Fitting a nanobody to a DUF167 protein

How can a nanobody cover the oily side chains on a surface of strands and helices while also satisfying the polar groups among them? Burying hydrocarbon is generally favorable, but a polar group taken out of water needs a new partner. Here the surface belongs to a DUF167 domain-containing protein from Thermithiobacillus.

Target sequence: MSQAAPAPYRWVAGDLILSVHVQPGAKRTQVAGLHAGAVKIRLQARPVEGAANAALIAFLAEQFGLPRKAVQILQGESSREKRLRLRTPAPERVAAVLQSWVLQA

Starting nanobody: QVQLQESGGGLVQPGGSLRLSCAASGDVDSIFLSGWYRQSPGKQRELVATISRDGIAFHVYSVKGRFTISRENAKNAWYLQMNSLKPEDTGVYYCHAILIRLSESWGQGTQVTVSS

Co-folded model of the target and the binder:
């Protein structure tokens, strides 16, 4: 077993796997760097599970140009630490989004 | 830390070819996505092509069929073969890497000029 933290994003068979740390209750949704090896995302959503998860899914779908059904929480539904699967995002969109996140973070 | 160095730019006539090279050094295992960008005069820097560590390539529409990105894992390098060059391909070309720690690295840029 590896003791190293996984990368905050990785490819799996054309899908993008993201590890995120969510901070609900923000004035606007934004990526704010890394938190313990996960992408830190401040969410404009009430700090209740259903609203935060819906806002996160909507944000990621919009960023990566995907329908919301293509963004699935794999792990951490009730946690601020989440792992998500983004199904088949276009590689050029992934490049643009990650570059934007690097610049905004 | 990853350092990137481009080479291969220059002046060519329309229809000519150039091959750009990007050499990566440092923590090269942290590279998630490799690419080439360009900046034409008066325009914003734009994506040209990307390639993953597994060799999955993408080219933007304006260069598809004329440019080919490739990588050489043993040398920690990737390349842009540029064929059938047009004046509108003129610009500064930058190699680029997105790293697994939500960071990026850029080369210094190499000038490509396509002029008769």
């Amino acid at each position: 077993m590896s003791q190293a933290a996984p990368a905050p994003y990785r490819w799996v068979a054309g899908d993008l796997i993201l590890s995120v740390h969510v901070q609900p209750g923000a004035k606007r949704t934004q990526v704010a760097g890394l938190h313990a090896g996960a992408v830190k995302i401040r969410l404009q959503a009430r700090p209740v599970e259903g609203a935060a998860n819906a806002a996160l899914i909507a944000f990621l779908a919009e960023q990566f140009g995907l329908p919301r059904k293509a963004v699935q929480i794999l792990q951490g539904e009730s946690s601020r630490e989440k792992r998500l699967r983004l199904r088949t995002p276009a590689p050029e969109r992934v490049a643009a989004v990650l570059q934007s996140w690097v610049l905004q973070a | 830390q990853v350092q990137l160095q481009e080479s291969g730019g220059g002046l060519v006539q329309p229809g000519g070819s150039l091959r750009l090279s990007c050499a990566a050094s440092g923590d090269v295992d942290s590279i998630f996505l490799s690419g080439w960008y360009r900046q034409s005069p008066g325009k914003q820097r734009e994506l040209v092509a990307t390639i993953s560590r597994d060799g999955i390539a993408f080219h933007v529409y304006s260069v598809k069929g004329r440019f080919t990105i490739s990588r050489e894992n043993a040398k920690n390098a990737w390349y842009l073969q540029m064929n059938s060059l047009k004046p509108e391909d003129t610009g500064v070309y930058y190699c680029h890497a997105i790293l697994i720690r939500l960071s990026e690295s850029w080369g210094q840029g190499t000038q490509v000029t396509v002029s008769s």

All structures and binding effects here are computed, and only experiments could confirm them. Each mutant makes one change to the baseline, the best binder so far. Numbering runs sequentially along each chain, without an antibody numbering scheme.

1. Problem: Binder Leu99, in the CDR3 loop, hydrogen-bonds through its backbone to target Tyr9. After Leu99Ile, does the binder bind more or less avidly? Solution: Far less avidly, the prediction says, so the baseline stays. No reliable binding arrangement emerges. Isoleucine offers the same backbone groups, so the contacts alone do not explain the loss.

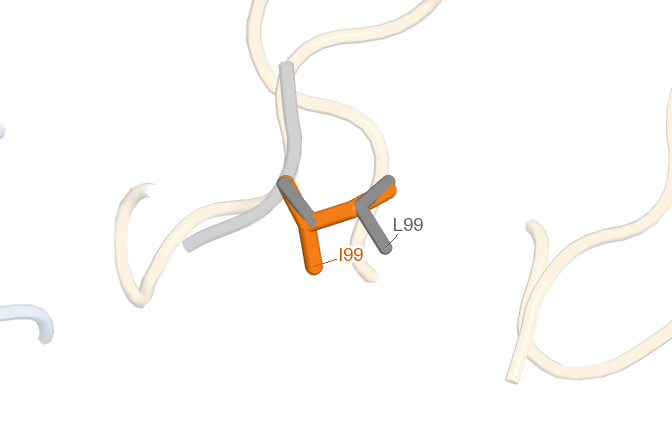
Leu99Ile overlaid on the baseline pose, with the old side chain gray, the new one orange and no target residue (blue in these close-ups) near enough to draw. These views use one predicted model apiece and draw its polar contacts as dashes; the text follows the consensus of the predictions, so the two can differ.

2. Problem: Binder Phe58, in CDR2, rests against Pro91 and Glu92 on a target helix. How would Phe58Lys change engagement? Solution: It greatly weakens predicted engagement and is dropped. The binder has no dependable placement. Although lysine could pair with glutamate, a broad, flat ring probably covers this spot better.

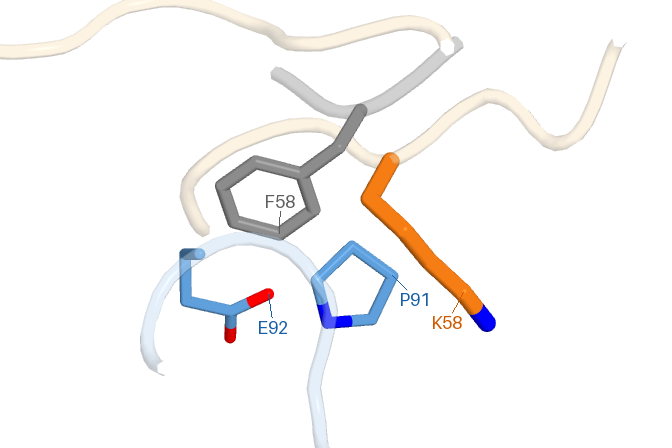
Phe58Lys beside target Pro91 and Glu92.

3. Problem: Binder Ser52, in CDR2, has no lasting contact with the target. Would Ser52Asn hurt how the binder sticks? Solution: No, it is predicted to help, and this mutant becomes the baseline. Asn52 lies against target Trp11, probably because its longer, flat amide reaches a ring that serine cannot.

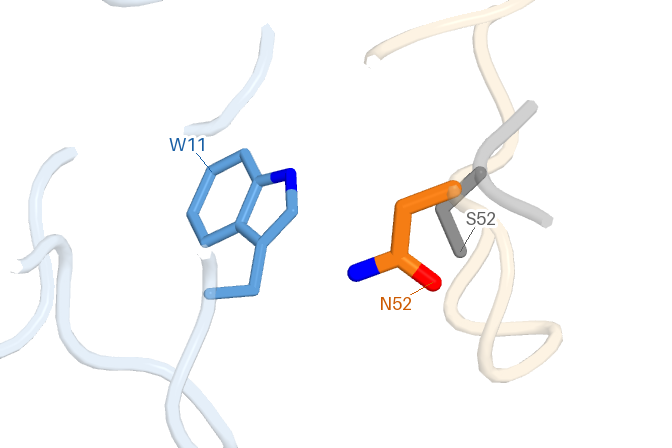
Ser52Asn beside target Trp11.

4. Problem: Binder Leu99 meets target Tyr9 through its backbone. After Leu99Trp, is binding more or less avid? Solution: Much less avid, by prediction, and leucine stays. No trustworthy complex forms. The bulky indole may disturb the loop shape that presents the backbone.

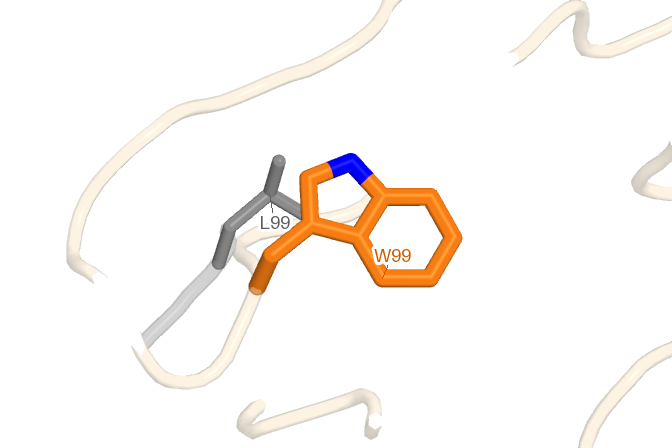
Leu99Trp, with no target residue close enough to draw.

5. Problem: Binder Ile98, in CDR3, nestles against Ala95 and Leu98 on the target helix. How would Ile98Pro change engagement? Solution: Modelled engagement falls sharply, and the change is discarded. The binder's position becomes uncertain. Proline likely gives up hydrophobic reach while constraining the backbone just before the bond to target Tyr9.

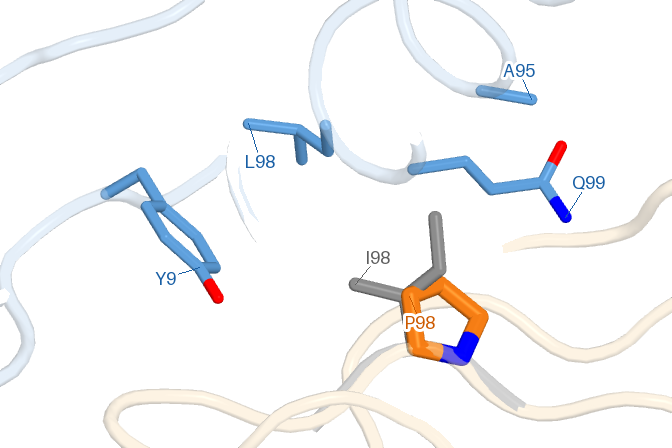
Ile98Pro overlaid on the baseline pose, with target Tyr9, Ala95, Leu98 and Gln99.

6. Problem: Would Leu99His, at the binder residue whose backbone bonds to target Tyr9, hurt sticking? Solution: Yes, it is predicted to hurt badly, so the baseline holds. No convincing docked arrangement appears. A polar ring may be a poor substitute for leucine in supporting the loop.

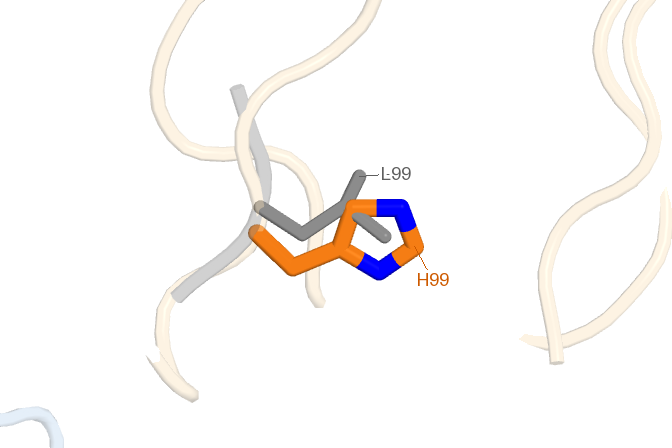
Leu99His, with no target residue within drawing range.

7. Problem: Leu99Gly removes the side chain from that same binder link to target Tyr9. Is binding more or less avid? Solution: Far less avid, the model suggests, and leucine remains. Again the placement is unreliable. Since isomeric, aromatic and absent side chains all fare poorly, leucine's particular shape probably organizes CDR3, though the contacts do not show how.

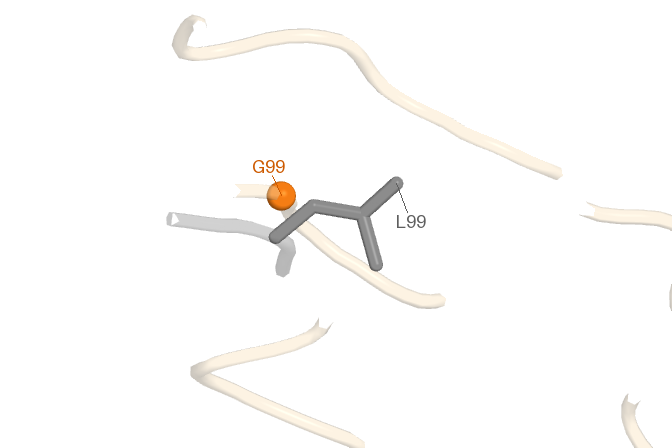
Leu99Gly, with no target residue nearby to draw.

8. Problem: Binder Glu104, in CDR3, hydrogen-bonds to target Gln99 and touches target Val102. How would Glu104Ser change engagement? Solution: It strengthens predicted engagement and enters the baseline. Serine keeps the bond to Gln99, while the contact with Val102 passes to binder Leu102. Binder Tyr37 loses its hydrogen bond to Gln99, and binder His96 stops leaning on that residue. The benefit may come from keeping a polar partner there without partly burying a charge.

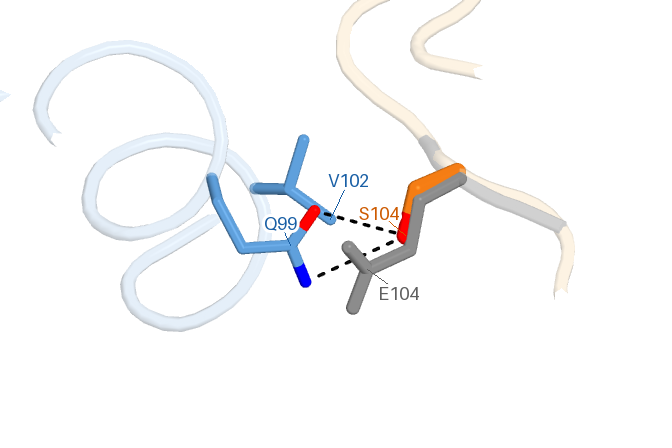
Glu104Ser beside target Gln99 and Val102.

9. Problem: Binder Phe32, in CDR1, sits among target Tyr9, Arg10, Trp11, Leu16 and Leu98. Would Phe32Tyr hurt sticking? Solution: Yes, a large loss is predicted, and phenylalanine is kept. The mutant finds no credible seat. This largely hydrophobic pocket probably lacks room or a partner for the added hydroxyl.

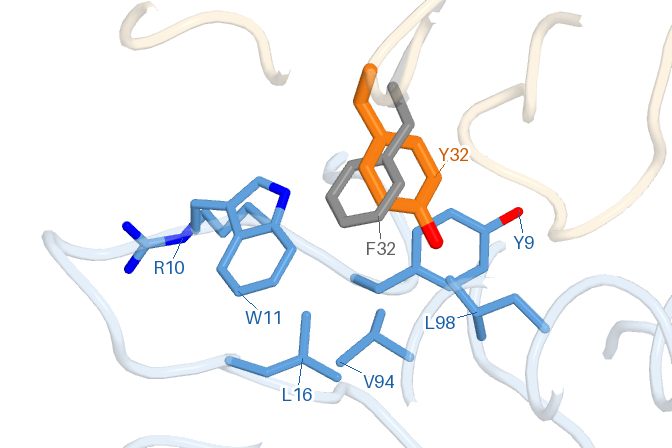
Phe32Tyr overlaid on the baseline pose, with target Tyr9, Arg10, Trp11, Leu16, Val94 and Leu98.

10. Problem: Binder Ser104 hydrogen-bonds to target Gln99. After Ser104Gln, is binding more or less avid? Solution: Apparently neither; predicted binding is about the same, so serine stays. Glutamine keeps the bond and touches target Val102. Binder Tyr37 regains its hydrogen bond to Gln99 as binder His96 loses one. Glutamine is about glutamate's size, which suggests that neutrality matters more than shortness here.

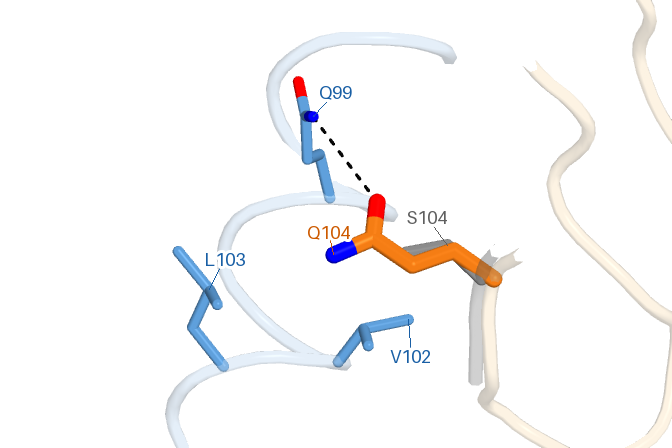
Ser104Gln beside target Gln99, Val102 and Leu103.

11. Problem: Binder Leu102, in CDR3, bonds through its backbone to target Tyr9 and tucks against Tyr9, Gly33, Leu34, Trp101, Val102 and Ala105. How would Leu102Phe change engagement? Solution: It weakens computed engagement greatly and is set aside. Yet phenylalanine keeps all those contacts and also reaches target Val31 and Val39. The contacts do not account for the loss; perhaps the rigid ring strains a pocket better sized for leucine.

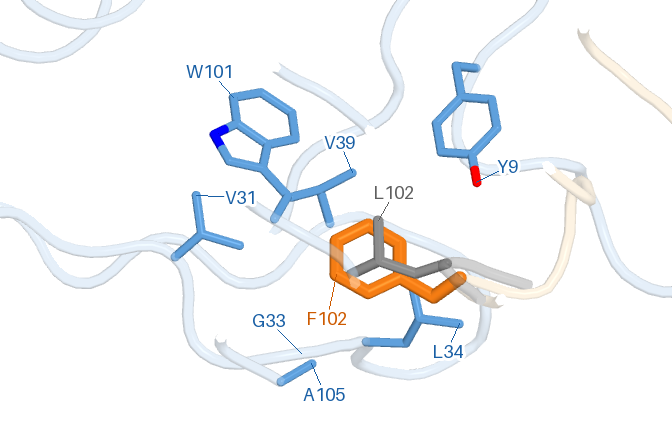
Leu102Phe among target Tyr9, Val31, Gly33, Leu34, Val39, Trp101 and Ala105.

12. Problem: Binder Ser104 is a hydrogen-bond partner of target Gln99. Would Ser104Trp hurt sticking? Solution: Yes, severely, according to the prediction, and serine is retained. No well-defined complex results. The indole probably crowds the helix and cannot bond as serine or glutamine does.

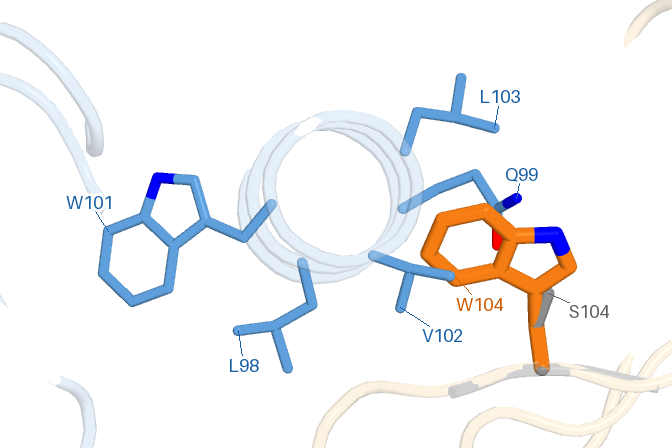
Ser104Trp overlaid on the baseline pose, with target Leu98, Gln99, Trp101, Val102 and Leu103.

13. Problem: Binder Leu33, in CDR1, touches target Ala95. After Leu33Ile, is binding more or less avid? Solution: More avid, as modelled, giving a new baseline. Isoleucine meets target Val94 as well as Ala95, and binder Ile98 now reaches target Gln99. Branching nearer the backbone may fit the helix surface more snugly.

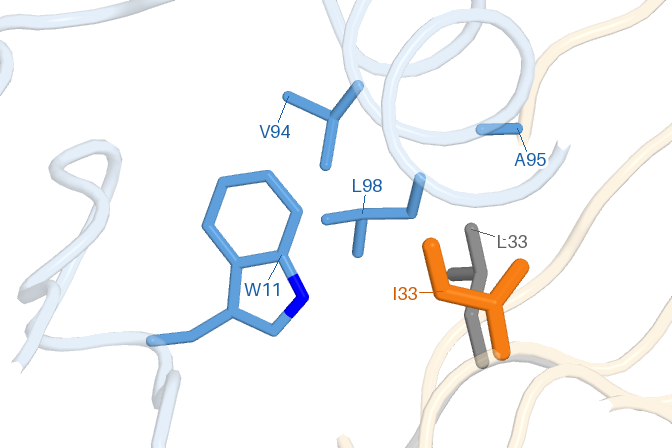
Leu33Ile beside target Trp11, Val94, Ala95 and Leu98.

14. Problem: Binder Asp54, in CDR2, makes no persistent target contact. How would Asp54Glu change engagement? Solution: It leaves predicted engagement essentially unchanged, so aspartate stays. Glutamate only grazes target Trp11, Ala13 and Gly14. Either acid probably remains mostly in water.

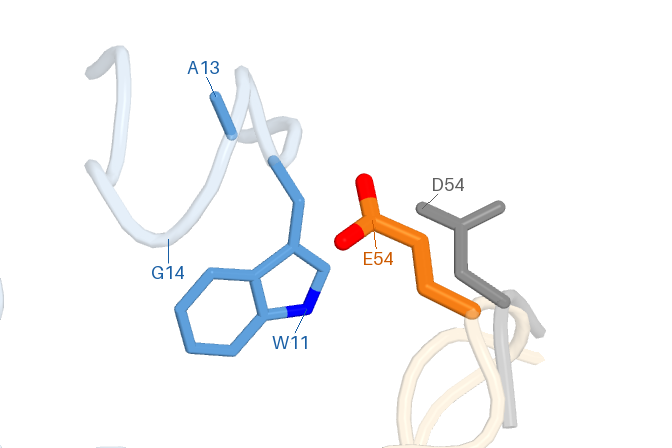
Asp54Glu near target Trp11, Ala13 and Gly14.

15. Problem: Binder Arg53, also in CDR2, has no regular partner on the target. Would Arg53Asp hurt sticking? Solution: No, it is expected to help, and it joins the baseline. Aspartate merely brushes target Trp11, too little to explain the gain. The reversed charge or a shift in loop shape may contribute.

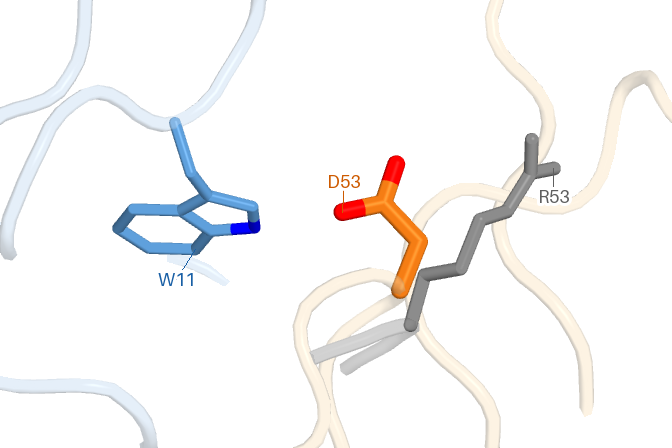
Arg53Asp near target Trp11.

16. Problem: Binder Arg101, in CDR3, skims target Tyr9 and Leu34. After Arg101Val, is binding more or less avid? Solution: Neither, it seems; computed binding is about level, and arginine stays. Valine makes the same glancing contacts, suggesting that this side chain contributes little to the interface.

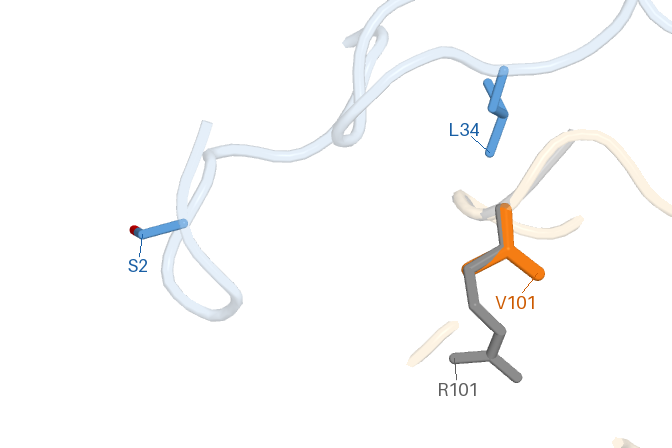
Arg101Val near target Ser2 and Leu34.

The best design overall carries Leu33Ile, Ser52Asn, Arg53Asp and Glu104Ser. It is predicted to bind far better than the starting nanobody, with a confidently modelled interface.

Final nanobody: QVQLQESGGGLVQPGGSLRLSCAASGDVDSIFISGWYRQSPGKQRELVATINDDGIAFHVYSVKGRFTISRENAKNAWYLQMNSLKPEDTGVYYCHAILIRLSSSWGQGTQVTVSS

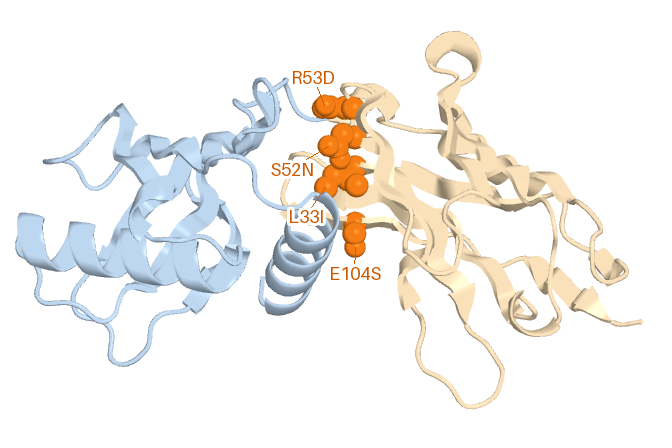
The whole final complex, with the target pale blue, the binder pale orange and side chains that differ from the start as orange spheres.

What does this target want? The predictions favor closely fitted hydrophobic side chains at the core. Binder Phe32 fills the pocket around target Tyr9, Trp11, Leu16 and Leu98, while binder Leu102 occupies the one around target Tyr9, Leu34 and Trp101. Along the target helix, they favor binder Ile33 at Ala95, Ile98 at Ala95 and Leu98, and Phe58 at Glu92. The backbones of binder Leu99 and Leu102 hydrogen-bond to target Tyr9, and no tested substitute for Leu99 is tolerated.

Around that core, the predictions favor serine or glutamine at binder position 104 as a neutral partner for target Gln99, asparagine at 52 against target Trp11, and aspartate over arginine at 53. Binder positions 54 and 101 accept the alternatives tried. The changes to avoid in the binder are a hydroxyl on Phe32, lysine at 58, proline at 98, and bulky rings at 102 or 104.